Target, the sulfurtransferase complex subunit TusC from Oceanospirillales: MMSEQRILIIVRHPPIGSSWVREALEAALVGAALGQSISLLFMGEGVLALLPDQQTGPLGQKGTGAMIDVLPLYDIEQIHVDQESLERLGLRQEQLNCETRLASPVNLITQHDLVLNF

Starting binder, a 92-residue minibinder: SRMTLDEARQIFADAVKREGGLPASAELDVEGIEIPMLNPGLQMFAFAARFKGRKEVIAEAAILYVEESVEYRLRLRRPGEKVKVFRGRLPQ

Predicted starting complex, target first:
Amino acid sequence: MMSEQRILIIVRHPPIGSSWVREALEAALVGAALGQSISLLFMGEGVLALLPDQQTGPLGQKGTGAMIDVLPLYDIEQIHVDQESLERLGLRQEQLNCETRLASPVNLITQHDLVLNF
Amino acid sequence: SRMTLDEARQIFADAVKREGGLPASAELDVEGIEIPMLNPGLQMFAFAARFKGRKEVIAEAAILYVEESVEYRLRLRRPGEKVKVFRGRLPQ
């Protein structure tokens, strides 16, 4: 198993107005399904993807919310959020719809072998 | 040859019973959805199950159809037992 890379996927774009967030989450889920080590960092307007949308059920359904809800099944539990980005948008970590870790983007990037930006 | 929600539900229900050691006659209430994917060669479904008439979710899964194979990730959380995680792959 030569290629167990630590991949960081950075989500910078908002969930509305483009497909960037869905592209990022799809890449994360497929990468994890294929055995890659995946971590996520939400920063900039990308942090908006972690806000709850009013739709709930056992699965937290529809759109990007549903993709986020299944991440733990794929062992994607390293979900990071940039504290500065939250502050700039007037948000607190407790408002997010999943377990996250506050992280510095620079420090996190240095801990990974491959970085993909969305 | 895309998979339907009903086909994915059956794969999920069968996996829950097999991995959970349940009889084939066990009655499960299953809820699930297809998660929209941008790549037309991919389909993903998410499911949860309860015993009929019960509130507690006892199983959750994601099913991914990729490269004409079915991959699933299943988490069982039955009362009084440790959470168990299973992975399976079904060729076409």

The site is mostly helical. One part of it holds the target's R22, E23, E26, L29 and A33, and another its A66, V70, L73 and Y74, with D75 in the adjoining loop. The binder meets it with several strands and a loop spanning positions 36 to 39. All structures and binding outcomes here are computed, and none has been confirmed by measurement. Each variant is made from, and compared with, the current lead, initially the starting binder.

## Variant 1

Problem. Briefly: M37D with A62E, and binding?

Solution. It is predicted to suffer greatly. In the current lead, loop residue M37 rests on target E26, and strand residue A62 on target V70 and Y74. The variant has no reliable pose, but placing acids beside a glutamate and a hydrophobic patch is plausibly costly.

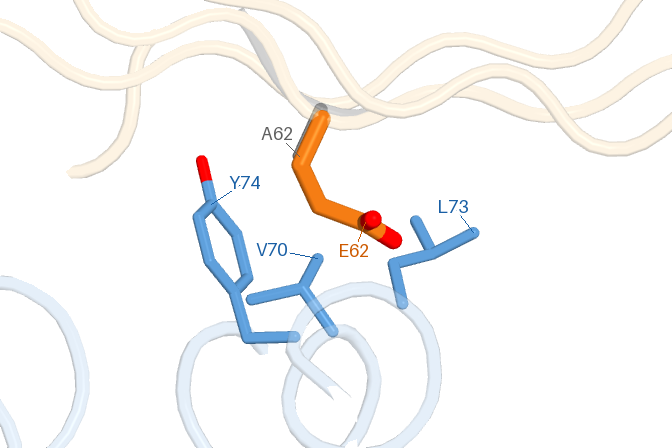
A62E, laid onto the earlier pose near target V70, L73 and Y74, with the old side chain gray, the new one orange and target residues blue. Here and below, any dashes link polar atoms that lie close in one sampled model; some don't hold up in repeat predictions, and the text doesn't count them.

## Variant 2

Problem. Does the M37I, R73T variant bind more tightly or more loosely than the current lead?

Solution. Far more loosely, by prediction, with no dependable pose. Binder R73 hydrogen-bonds to the backbone of target A32 and L73 and pairs with target D75. Threonine probably lacks that reach, though branched isoleucine may also fit poorly against target E26.

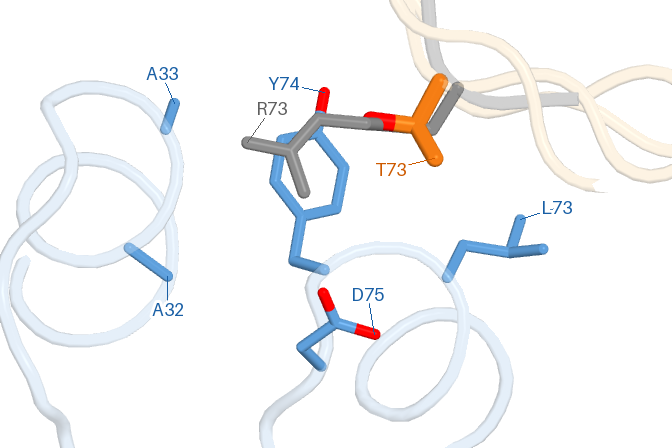
R73T with target A32, A33, L73, Y74 and D75.

## Variant 3

Problem. Do L38K and N39L give better affinity?

Solution. No, predicted affinity is poorer. Binder L38 lies against target S19, R22 and E23. Lysine keeps only E23, adding a salt bridge, while L39 picks up target V30. Both retain backbone hydrogen bonds to target E26, but binder P36 loses its bond to target R22, and binder E71 its bond to target Y74. The gains apparently do not cover these losses.

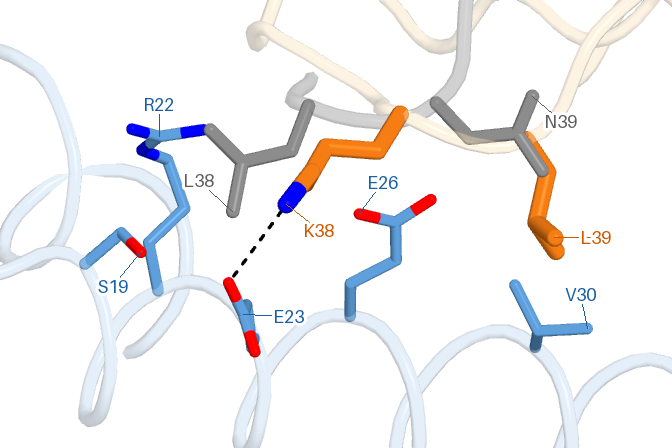
L38K and N39L with target S19, R22, E23, E26 and V30.

## Variant 4

Problem. Predict the effect of L38Q and A61Y on complex formation.

Solution. It is predicted to be strongly disfavoured, and the binder's placement is uncertain. Glutamine makes the loop's packing leucine polar, and tyrosine adds bulk where strand residue A61 only grazes target L73. Either could be responsible.

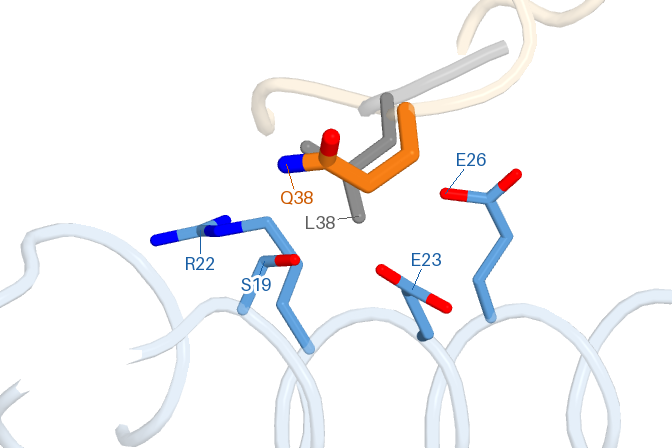
L38Q with target S19, R22, E23 and E26.

## Variant 5

Problem. Do N39Q and E71M improve binding?

Solution. No, modelled binding is much worse. Methionine cannot reproduce the hydrogen bond from strand residue E71 to target Y74, whereas binder N39 holds target E26 through a backbone bond that glutamine could keep. With no trustworthy pose, the cause stays open.

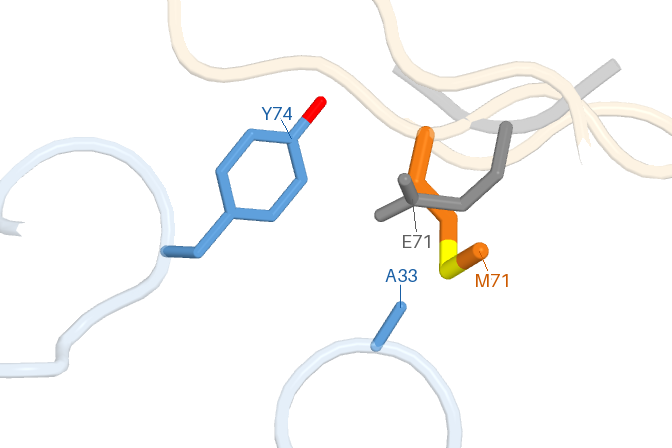
E71M with target A33 and Y74.

## Variant 6

Problem. Is the E31N, A62F variant predicted to be the better binder?

Solution. No, it is predicted far worse, and no clear pose emerges. Binder E31 has no lasting target contact, while A62 sits against target V70 and Y74. Crowding by the phenyl ring is the likelier cause, though it is not tested alone.

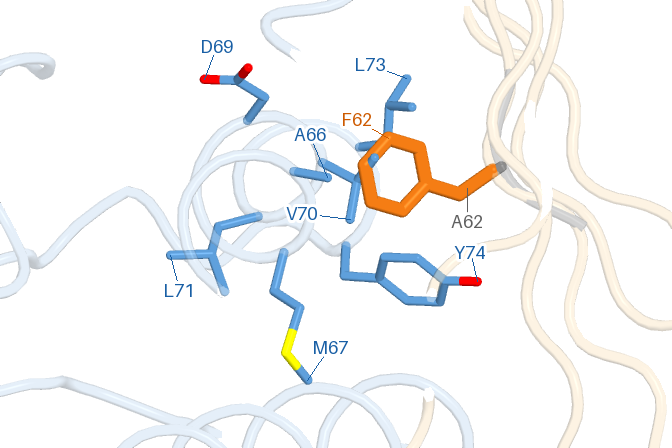
A62F, laid onto the earlier pose near target V70, L73 and Y74.

## Variant 7

Problem. Briefly: A62G with E71V, and binding?

Solution. It is predicted to weaken. Glycine gives up alanine's packing on target V70 and Y74, and valine trades the hydrogen bond to Y74 for a brush with target A33. Binder I35 also leaves target A66. New contacts from binder I63, L64 and R75 seem not to compensate.

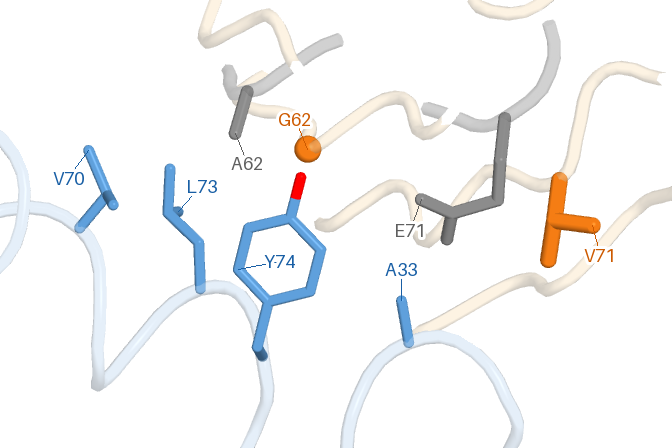
A62G and E71V with target A33, V70, L73 and Y74.

## Variant 8

Problem. Does the I33V, E71R variant bind more tightly or more loosely?

Solution. The prediction is much looser binding. Shortening binder I33 removes a faint touch on target A66, and R71 lies on target L34 instead of bonding to Y74. Binder L64 gains target A33, but binder I35 loses target A66 and binder A62 loses target V70, suggesting a shift away from that patch.

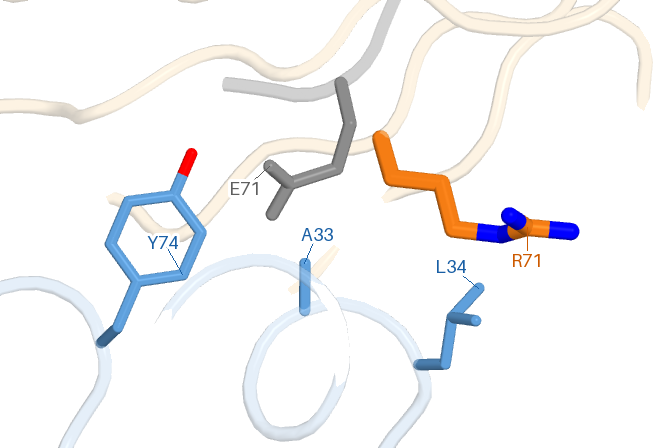
E71R with target A33, L34 and Y74.

## Variant 9

Problem. Do A46W and E71V give better affinity?

Solution. No, computed affinity is far poorer. Strand residue A46 scarcely reaches target V70, and tryptophan packs against it, while V71 again lacks the bond to target Y74. These contacts do not explain so large a drop.

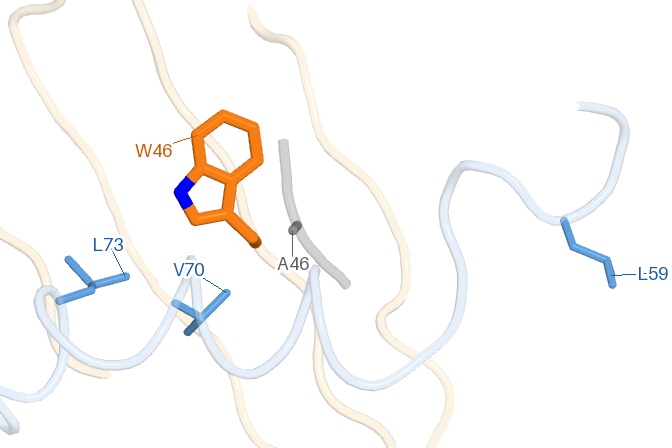
A46W with target L59, V70 and L73.

## Variant 10

Problem. Predict the effect of L38N and R75M on complex formation.

Solution. It is expected to be heavily disfavoured. Asparagine keeps the backbone bond to target E26 but none of leucine's packing, and the bonds from binder P36 to target R22 and binder E71 to target Y74 disappear. Binder M75 settles onto target L73, which arginine only skimmed. The loop may need leucine's nonpolar bulk to stay seated.

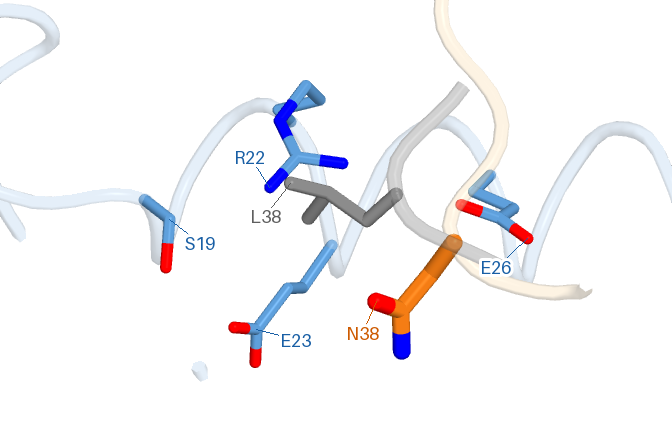
L38N with target S19, R22, E23 and E26.

## Variant 11

Problem. Do F47A and E60F improve binding?

Solution. No, they are predicted to make it much worse. On the binder's strands, F60 spreads over target L59, D69, V70 and L73, where glutamate merely brushed L73, and A47 grazes target L59. Binder E71 loses its bond to target Y74. Since F47 has no stable target contact, its ring may support the binder's own fold, a role the interface cannot reveal.

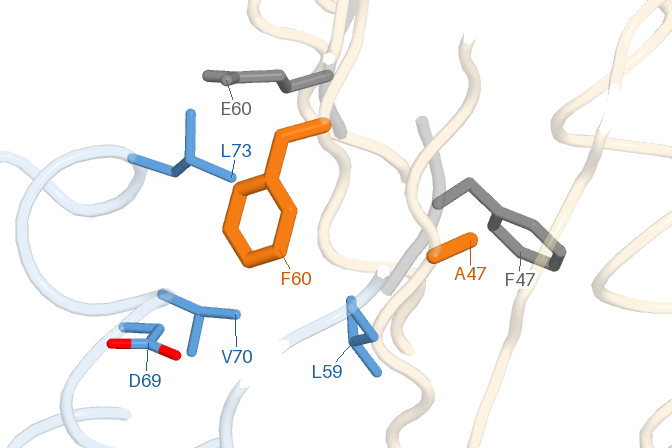
E60F and F47A with target L59, D69, V70 and L73.

## Variant 12

Problem. Is the M44G, R50K variant predicted to be the better binder?

Solution. No, it is predicted far worse. Strand residue M44 bridges target L29 and Y74, and glycine reaches neither, while position 50 stays clear of the target. Binder L64 and V66 gain packing as I35 loses target A66. The missing hydrophobic side chain at 44 is the likelier culprit.

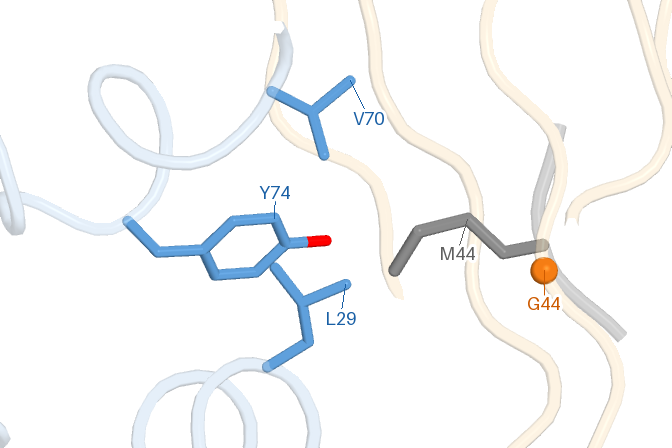
M44G with target L29, V70 and Y74.

## Variant 13

Problem. Briefly: V70G with E71D, and binding?

Solution. It is predicted to improve, and this variant becomes the current lead. Neither new residue holds the target, so the bond from position 71 to target Y74 proves dispensable. Along the same strand, binder R73 leaves target L73 and Y74 and bonds to the backbone of target A33. Binder R75 takes over, bonding to the backbone of target L73 and packing on Y74. The benefit is probably indirect, through this reseating, and belongs to the pair.

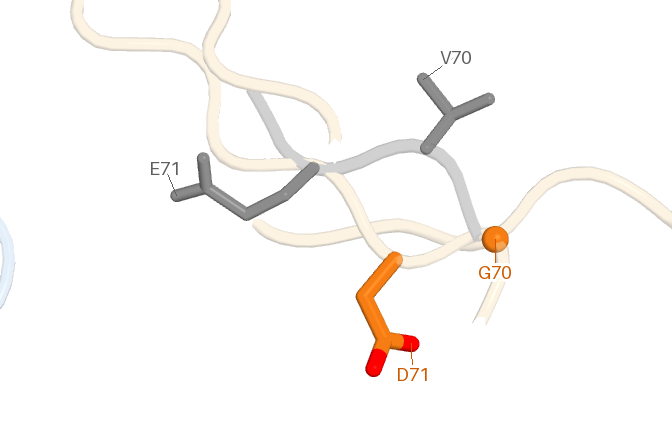
E71D and V70G, with the old binder laid onto the new pose and no target residue near enough to draw.

## Variant 14

Problem. Does the L38Q, V83I variant bind more tightly or more loosely than the current lead?

Solution. More loosely, according to the prediction. Binder Q38 keeps target E23 and the backbone bond to E26 but loses leucine's packing on R22. Loop residue 83 rests on target L73 either way, which points to position 38 as the probable cause.

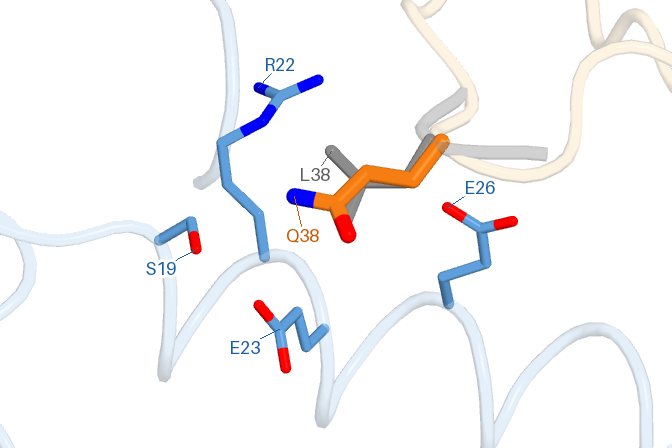
L38Q with target S19, R22, E23 and E26.

## Variant 15

Problem. Do A62S and R73Q give better affinity?

Solution. Yes, predicted affinity is better, and this variant is now the current lead. Binder S62 preserves alanine's packing on target V70 and Y74 and adds a hydrogen bond to Y74. Binder Q73 keeps arginine's bond to the backbone of target A33 and also packs there. Each seems to add a contact without sacrificing one, though their shares cannot be separated.

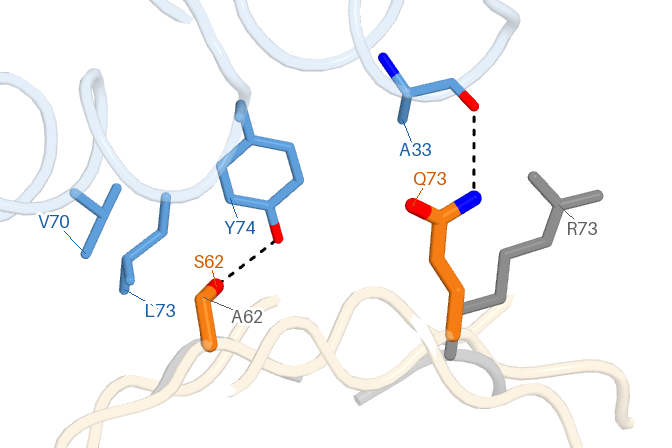
A62S and R73Q with target A33, V70, L73 and Y74.

## Variant 16

Problem. Predict the effect of I35V and R77F on complex formation.

Solution. It is predicted to be disfavoured. Strand residue I35 spans target A66 and V70, but the shorter valine reaches only A66. Binder F77 hardly meets target L73, on which arginine packed, and binder E60 loses L73 too. Thinner coverage of this hydrophobic surface is a plausible reason.

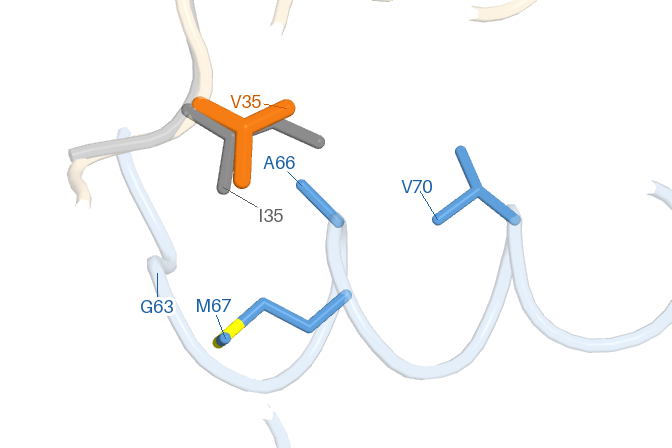
I35V with target G63, A66, M67 and V70.

## What the target asks of a binder

The best design is variant 15, which carries A62S, V70G, E71D and R73Q and is predicted, with a confident interface, to bind far better than the start.

Final binder: SRMTLDEARQIFADAVKREGGLPASAELDVEGIEIPMLNPGLQMFAFAARFKGRKEVIAEASILYVEESGDYQLRLRRPGEKVKVFRGRLPQ

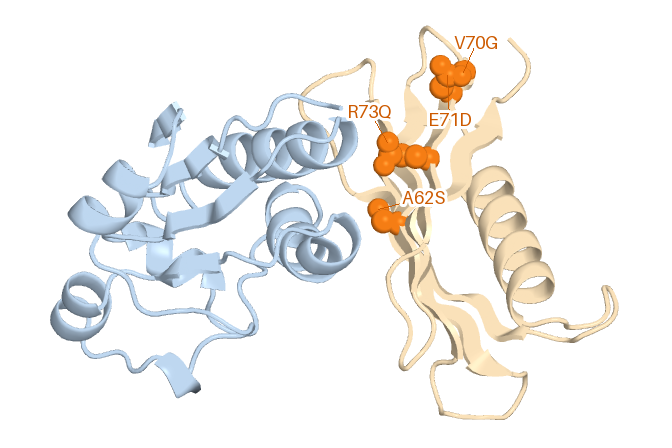
The final complex, target pale blue and binder pale orange, with side chains that differ from the start as orange spheres.

Every variant pairs changes, so preferences at single positions are inferences. The predictions favor keeping the binder's loop from 36 to 39, with its backbone bonds to target R22 and E26, methionine at 37 and leucine at 38. They also favor hydrophobic side chains with enough reach: binder I35 on target A66 and V70, and binder M44 on target L29 and Y74.

Binder position 62 suits a small side chain, preferably serine bonding to target Y74. With the binder's G70 and D71 in place, its Q73 holds target A33, and its R75 engages target L73, Y74 and D75. Binder E60, R77 and V83 complete the cover of target L73.

The predictions argue against polar replacements at 38, glycine at 44, and glycine, glutamate or phenylalanine at 62. Every variant that introduces an aromatic ring also fares worse, even where the ring gains packing.